# Side-chain swaps in a minibinder against ribosomal RNA large subunit methyltransferase H

The starting design is a 63-residue minibinder that rests its second and third helices, and the loop at its C-terminal end, against bacterial ribosomal RNA large subunit methyltransferase H.

Target sequence: MLRIHYIFVGKLKTPFWRSAADHYDNRIKRWYKCRETIIRDGAGKDPSEKIAREGRAILSKITPGDLVICLDEHGRTMTSTGLAHTLQTWFEHPAKAPCFVIGGAYGLDQQVLDRADILLSLGPMTLPHELARVTLLEQLYRAGTILKKIPYHHA

Starting binder sequence: SSLAEKIKKFLEKASKSKNPGKALEDFLKDLFKDDGLTVEDIIEVLHEFFDYFEKNYPNFSFR

This is the structural model for those sequences.
Amino acid sequence: MLRIHYIFVGKLKTPFWRSAADHYDNRIKRWYKCRETIIRDGAGKDPSEKIAREGRAILSKITPGDLVICLDEHGRTMTSTGLAHTLQTWFEHPAKAPCFVIGGAYGLDQQVLDRADILLSLGPMTLPHELARVTLLEQLYRAGTILKKIPYHHA
Amino acid sequence: SSLAEKIKKFLEKASKSKNPGKALEDFLKDLFKDDGLTVEDIIEVLHEFFDYFEKNYPNFSFR
């Protein structure tokens, strides 16, 4: 079974975001073996120190089998159809499987961005960080429906 | 029916917003406060939001 790894900073705190994420995750799990790694929010008041601590924790959870895709607003863009075909290509990688990384409220530290194999953007708008996670899961579900020709993409 | 009308009105407003993602979050917060939301309600809102913006803003999906 094809494999996906998620590395997320913090738990979803908003009930309707948790419900939405669970909905898409349960559907994605029908197609892929999913592993989720939750990084604890960085301690302290200084945003720079928080993301540095989070970054070190993220790097410690990346494994040799991970193709690291960091969510970053300055990353590569693509359509939903483009993501579907790109995801298929990632699953054809001879040694690695996709590992999606989403930071906390202050984003990802540079050390994590430097490690990334791919920087991916979730569209033209700035997203609240919980919505960014829900958006990734919805887009992965949407990509799967495109590849499997399941009616959803234009619903 | 009532939810469908609220979504349509929200999408028209959000399409004029400089921050549609924040507008979506605020819309869901308001709906959740009033009557609570079923999972089906949340998913319907999200389907309509992403579908609307992808269709009407070709660069929306992943910038």
């Amino acid at each position: 079974m094809l494999r996906i790894h998620y590395i997320f900073v913090g738990k979803l705190k908003t009930p309707f975001w948790r419900s939405a994420a669970d909905h898409y995750d349960n559907r994605i799990k029908r197609w892929y073996k999913c592993r989720e790694t939750i990084i604890r929010d960085g301690a302290g008041k200084d945003p720079s120190e928080k993301i540095a601590r989070e970054g070190r924790a993220i790097l410690s959870k990346i494994t040799p089998g991970d193709l690291v895709i960091c969510l970053d607003e300055h990353g590569r863009t693509m359509t939903s159809t483009g993501l579907a075909h790109t995801l298929q290509t990632w699953f054809e990688h001879p040694a690695k499987a996709p590992c999606f990384v989403i930071g906390g409220a202050y984003g990802l530290d540079q050390q994590v961005l430097d490690r990334a194999d791919i920087l991916l953007s979730l569209g033209p708008m700035t997203l609240p960080h919980e919505l960014a996670r829900v958006t990734l899961l919805e887009q992965l579900y949407r990509a799967g429906t495109i590849l499997k020709k399941i009616p959803y993409h234009h619903a | 029916s009532s939810l469908a009308e609220k979504i349509k009105k929200f999408l028209e407003k959000a399409s004029k917003s400089k921050n549609p993602g924040k507008a979506l979050e605020d819309f869901l917060k308001d709906l959740f406060k009033d009557d609570g939301l079923t999972v089906e309600d949340i998913i319907e809102v999200l389907h309509e939001f992403f579908d609307y913006f992808e269709k009407n803003y070709p660069n929306f999906s992943f910038r």

The binder's second helix lies mainly over target F16 and W17. Its third helix runs from target A20 and Y24 toward T135, E138 and R142, and its tail reaches target M78 and the loop around P124. All structures and changes in binding described here are computational predictions, not experimental observations. Each variant is made from, and compared with, the working design, meaning the best one so far.

## F to Y at position 50

Binder F50, in the third helix, packs against target T135 and E138. With Y in its place, predicted binding is improved. The ring keeps both contacts and gains a hydrogen bond to T135, so the added hydroxyl probably suits this partly polar surface. Y50 is carried forward.

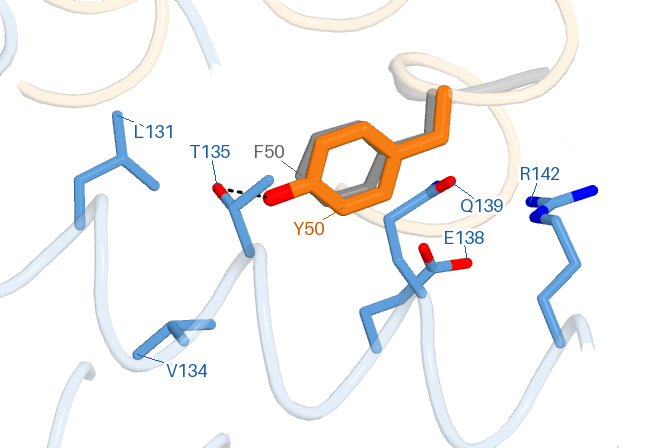
F to Y at position 50 near target T135 and E138, with the old side chain gray, the new one orange and target residues blue. These views use one predicted model apiece and draw its polar contacts as dashes; some don't hold up in repeat predictions, and the text doesn't count them.

## K to M at position 29, H to V at 47, R to F at 63

Binder K29 rests on target F16, H47 touches target Y152 and hydrogen-bonds to its backbone, and R63 lies against target G123. Swapping them for M, V and F greatly reduces predicted binding, and no reliable pose emerges. Valine cannot form the histidine's hydrogen bond, but any of the three swaps could be responsible.

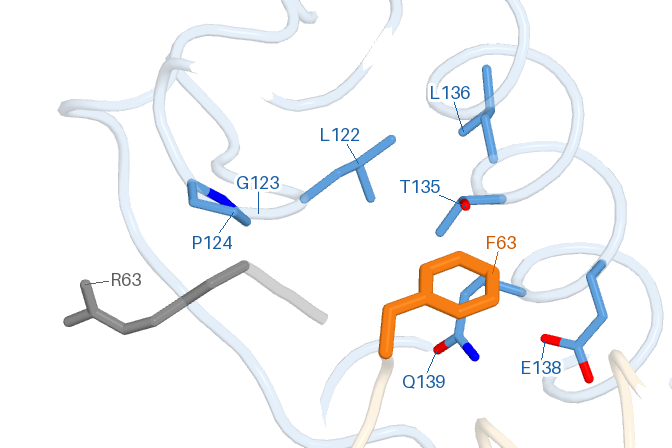
R to F at position 63, overlaid on the earlier pose near target G123 and P124.

## L to M at position 28, R to N at 63

In the second helix, L28 contacts target F16 and W17, while the terminal R63 meets target G123. With M and N at these positions, predicted binding is improved. M28 keeps both aromatic partners, N63 only grazes target T77 and M78, and binder I42 gains contact with target A20. Flexible methionine may fit the two rings better, though its contribution cannot be separated from the change in the tail. Both swaps join the working design.

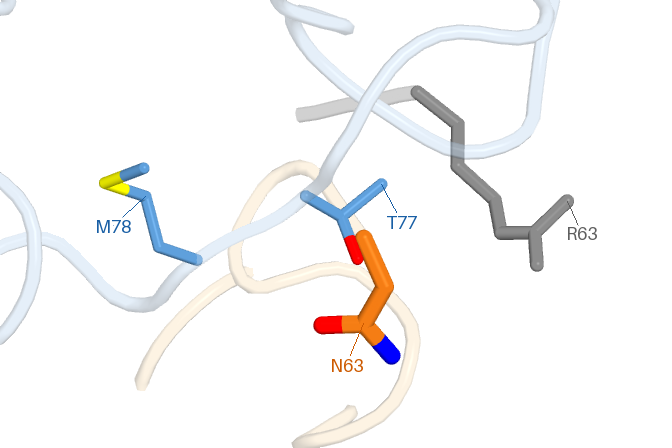
R to N at position 63 near target T77 and M78, with the old binder overlaid on the new pose.

## K to A at position 29, E to Q at 54, F to Y at 60

Binder K29 leans on target F16, E54 hydrogen-bonds to the side chain and backbone of target S80, and F60 covers target P124 and M125. Predicted binding is greatly reduced when they become A, Q and Y, and the binder has no dependable placement. A shortened side chain, a lost charge and an added hydroxyl are all possible causes.

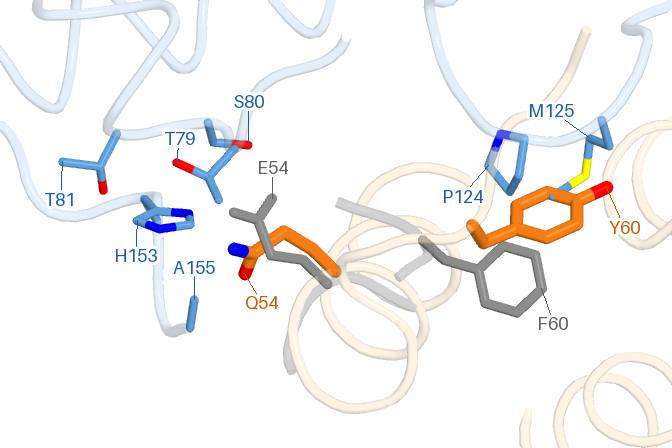
F to Y at position 60 and E to Q at 54, overlaid on the earlier pose near target S80, P124 and M125.

## L to Y at position 46

L46 extends from the third helix onto target W17 and Y24. Tyrosine here sharply reduces predicted binding and leaves the pose unresolved. The space beside these target rings probably fits leucine better than a larger, rigid aromatic group.

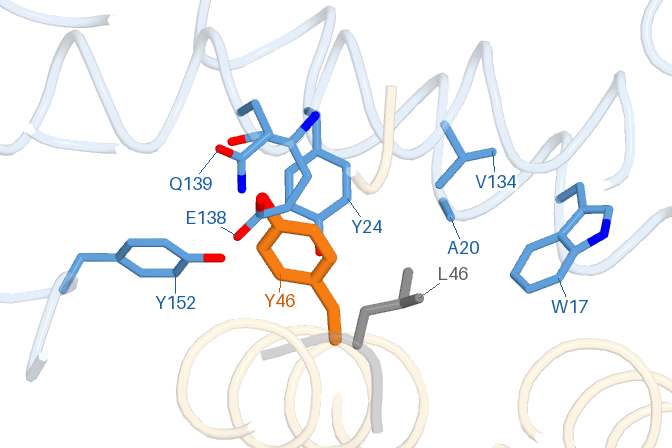
L to Y at position 46, overlaid on the earlier pose near target W17 and Y24.

## N to Q at position 63

The terminal N63 brushes target T77 and M78. Lengthening it to Q leaves predicted binding essentially unchanged. Q63 makes faint contact with target G123, T135 and Q139, and binder F60 picks up target G123. Neither amide appears to be an anchor, and the working design keeps N63.

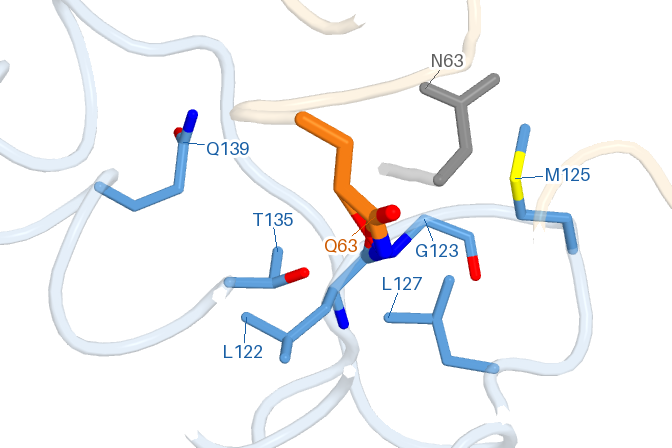
N to Q at position 63 near target G123, T135 and Q139, with the old binder overlaid on the new pose.

## Y to K at position 50

Binder Y50 lies against target T135 and E138 and hydrogen-bonds to T135. With K there, predicted binding is greatly reduced and no trustworthy pose is found. Lysine might seem a natural partner for E138, but its charge apparently cannot make up for the ring's broad packing surface.

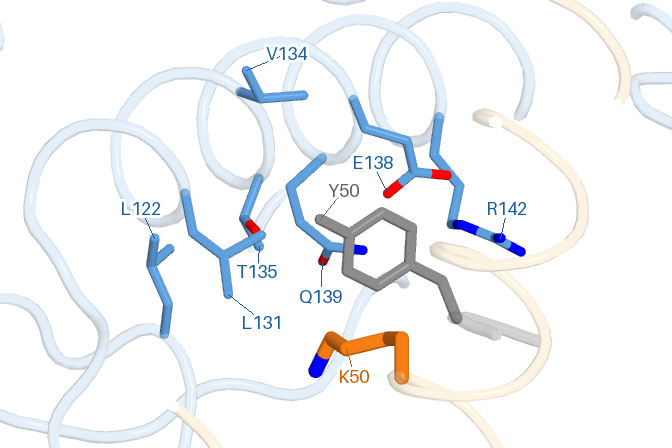
Y to K at position 50 near target T135 and E138.

## D to E at position 41, Y to F at 52

Neither D41 nor Y52, both in the third helix, has a stable contact with the target. Swapping them for E and F reduces predicted binding. The new residues also stay out of the interface, while binder E54 loses its hydrogen bond to the backbone of target S80. Any effect is presumably indirect.

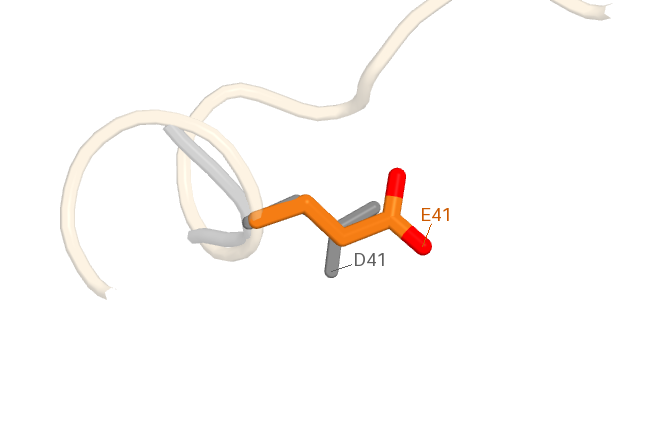
D to E at position 41, with no target residue near enough to be drawn.

## K to R at position 29, F to E at 32, S to P at 61

Binder K29 contacts target F16, F32 covers target P15 and F16, and S61 in the tail grazes target M78. The variant with R, E and P at these positions has improved predicted binding.

R29 and E32 both lie against target F16, which also gains binder L37 as a neighbor. P61 packs against target T135 and Q139 and forms a backbone-to-backbone hydrogen bond with target G123. Proline may hold the tail in a favorable shape, although no swap is tested alone. The gain comes despite binder V39 leaving target H23 and binder E54 losing its bond to the S80 backbone, so that bond seems dispensable. All three swaps are carried forward, and in the new working design E54 pairs with target R142.

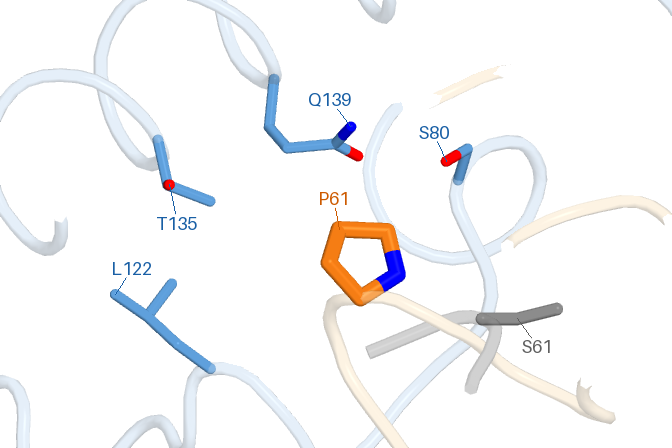
S to P at position 61 near target T135 and Q139, with the old binder overlaid on the new pose.

## E to V at position 25, N to W at 59

E25 hydrogen-bonds to target W17 and packs against both W17 and P128, whereas N59 lightly touches target M78 and T79. Introducing V and W greatly reduces predicted binding. V25 keeps the packing but cannot accept the hydrogen bond, and the bulky W59 merely skims target T77. The missing bond is a plausible cause, though the tryptophan may contribute.

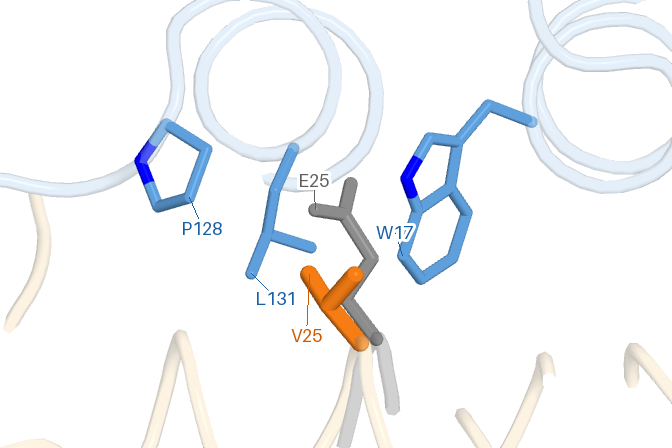
E to V at position 25 near target W17 and P128.

## Y to N at position 50, E to A at 54

Binder Y50 engages target T135 and E138, and one helical turn away E54 forms a salt bridge with target R142. With N and A, predicted binding is greatly reduced. N50 hardly reaches E138, A54 has no lasting contact, and the binder shifts. Binder E25 loses its bond to target W17, E32 leaves target F16, and I42 leaves target A20. Shrinking both side chains probably removes support that holds the wider interface in register.

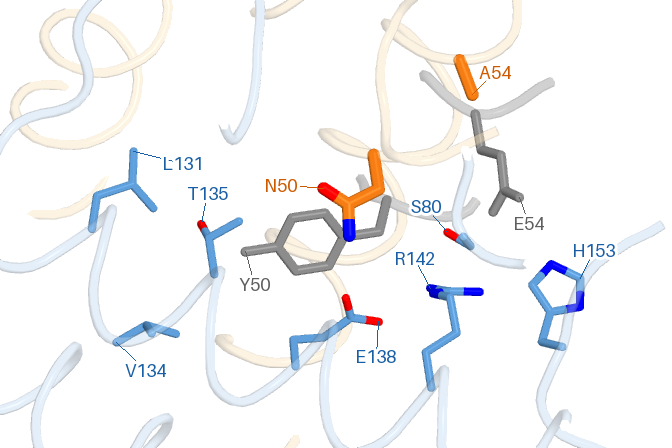
Y to N at position 50 and E to A at 54 near target T135, E138 and R142.

## V to I at position 45

V45 sits in the third helix with no persistent target contact. Isoleucine adds just one carbon, and predicted binding is greatly reduced. I45 does not engage the target either, but the pose moves and binder L46 loses target Y24. The contacts do not explain why so small a swap has this effect.

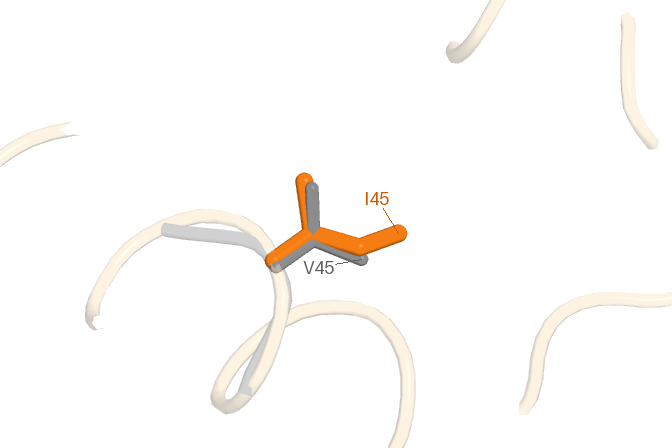
V to I at position 45, with no target residue within drawing distance.

## S to M at position 1, D to K at 34, V to I at 45

S1 at the N terminus, D34 in the second helix and V45 in the third all lack steady target contacts. When they become M, K and I, predicted binding is about the same, and none of the new residues joins the interface. Isoleucine at 45 is therefore not always harmful: the other swaps may compensate, or the prediction may be sensitive to small changes. The working design stays as it is.

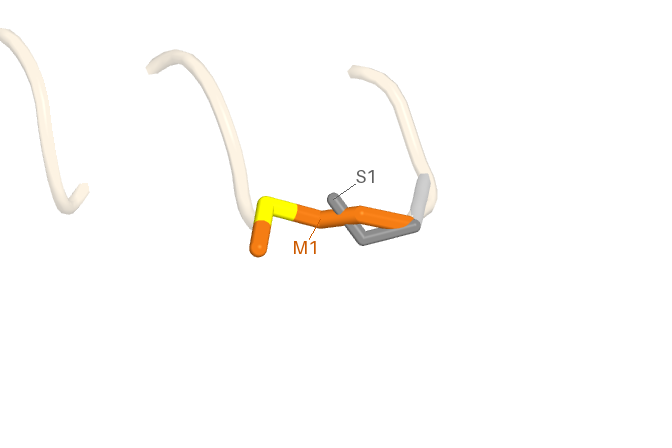
S to M at position 1, with no target residue close enough to show.

## M to Q at position 28

Binder M28 lies across target F16 and W17. Glutamine, similar in length but polar, greatly reduces predicted binding. Q28 still touches both rings, and binder E32 gains a hydrogen bond to the F16 backbone. However, binder E25 loses both its bond and its packing with W17, and R29 leaves F16. This aromatic patch probably needs a nonpolar partner such as methionine or leucine.

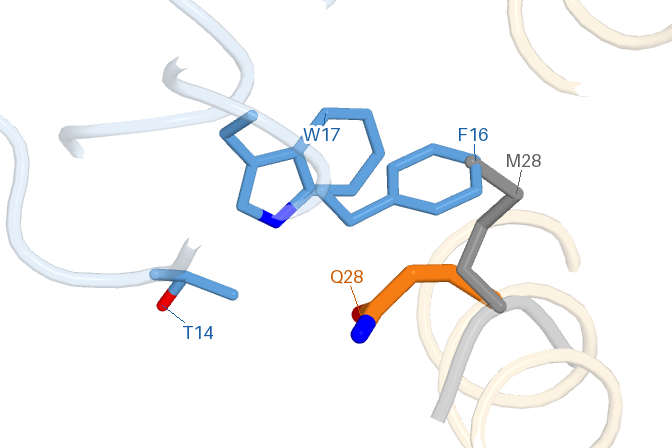
M to Q at position 28 near target F16 and W17.

## L to F at position 46, E to Y at 54

L46 contacts target W17 and Y24, and E54 pairs with target R142. Placing F and Y at these positions reduces predicted binding. The binder settles differently, with F46 against target L131, V134, T135 and E138, and Y54 against target G123, P124 and M125.

New hydrogen bonds link binder H47 to target Y24 and Y152, and the backbone of binder P61 to target S80. These apparently fail to offset the lost salt bridge and the lost packing of binder E32 on F16, I42 on A20 and Y50 on E138.

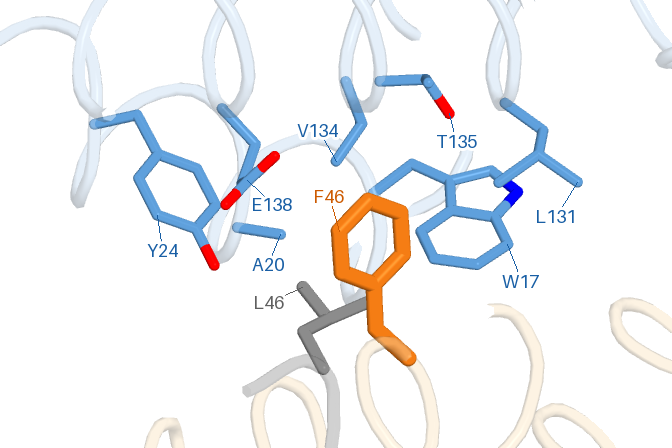
L to F at position 46 near target W17, Y24, L131 and V134.

## K to R at position 22, E to V at 32, I to M at 42

Binder K22 grazes target P128, E32 rests on target F16, and I42 touches target F16 and A20. With R, V and M, predicted binding is greatly reduced. All three positions keep their partners, and M42 also reaches target S19. Binder L37 loses F16, however, and binder E25 now lies near the like charge of target E130. Altered packing around F16 and repulsion may both matter, but no single swap can be blamed.

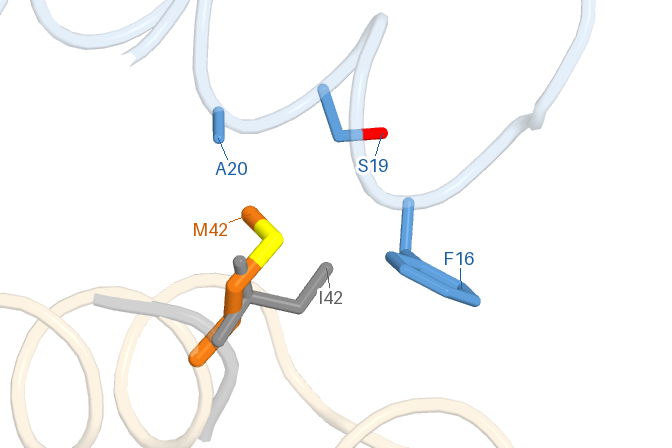
I to M at position 42 near target F16, S19 and A20.

## A to T at position 23, D to E at 51, E to A at 54

A23 has no regular target contact, while binder D51 and E54 both form salt bridges with target R142. Swapping them for T, E and A greatly reduces predicted binding, leaving no credible pose. Removing one acid and lengthening the other may disrupt the pairing with R142, though an effect of T23 cannot be excluded.

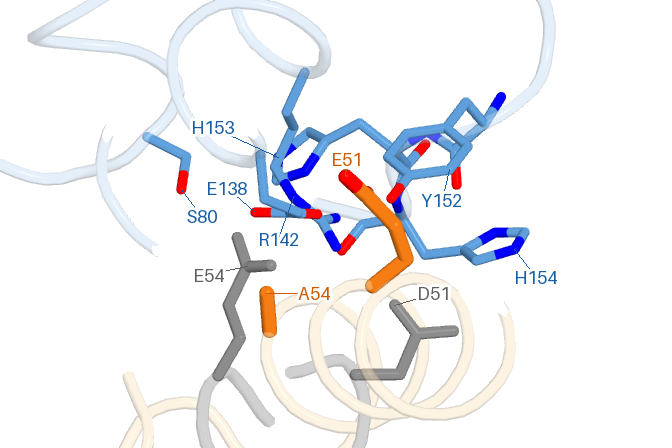
E to A at position 54 and D to E at 51, overlaid on the earlier pose near target S80 and R142.

## L to I at position 24, E to Q at 25

Binder L24 packs against target W17 and L131, and its neighbor E25 touches target P128 and hydrogen-bonds to W17. Predicted binding is greatly reduced with I and Q, and the binder's position becomes uncertain. Isoleucine branches closer to the backbone and glutamine is a weaker hydrogen-bond acceptor, so either could upset the fit around W17.

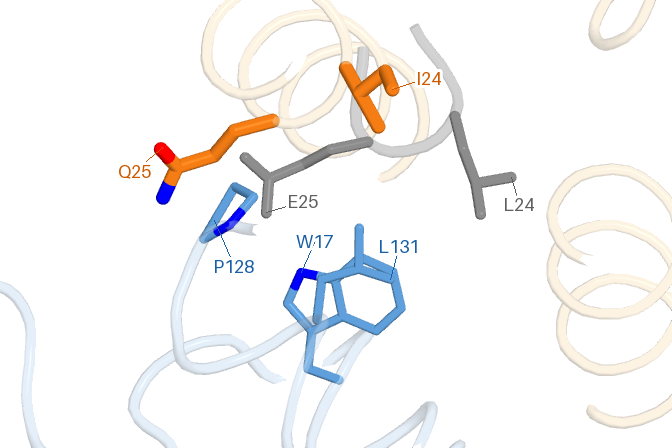
E to Q at position 25 and L to I at 24 near target W17, P128 and L131.

## The resulting design

The best design carries six swaps: L to M at position 28, K to R at 29, F to E at 32, F to Y at 50, S to P at 61 and R to N at 63. Its predicted binding is greatly improved over the start, and its interface is modelled with confidence.

Final binder sequence: SSLAEKIKKFLEKASKSKNPGKALEDFMRDLEKDDGLTVEDIIEVLHEFYDYFEKNYPNFPFN

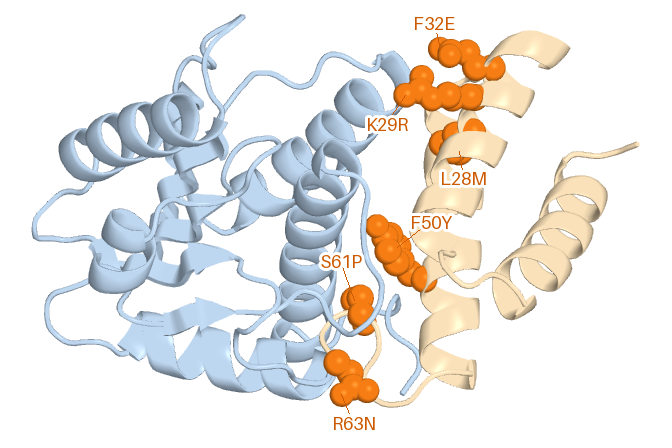
The whole final complex, with the target pale blue, the binder pale orange and side chains that differ from the start as orange spheres.

## What this target wants from a binder

Around target F16 and W17, the predictions favor nonpolar side chains without rings: binder L24, M28, I42 and L46, with I43 covering the neighboring target A20, H23 and Y24. Binder E25 supplies a hydrogen bond to W17, and the long R29 and E32 can lie along F16.

Farther along the third helix, they favor tyrosine at position 50, which both packs and hydrogen-bonds at target T135, and acids at 51 and 54 facing target R142. In the tail, the favored design has P61 bonded through its backbone to target G123, F60 against target M125, and F62 against target M78, L83, L120 and L122. Position 63 accepts either N or Q.

The predictions argue against a polar residue at 28, an aromatic ring at 46 and loss of the ring at 50. Variants lacking glutamate at 25 or 54 also fare poorly, although each carries other swaps. Even positions outside the interface deserve care, since conservative swaps there can reduce predicted binding.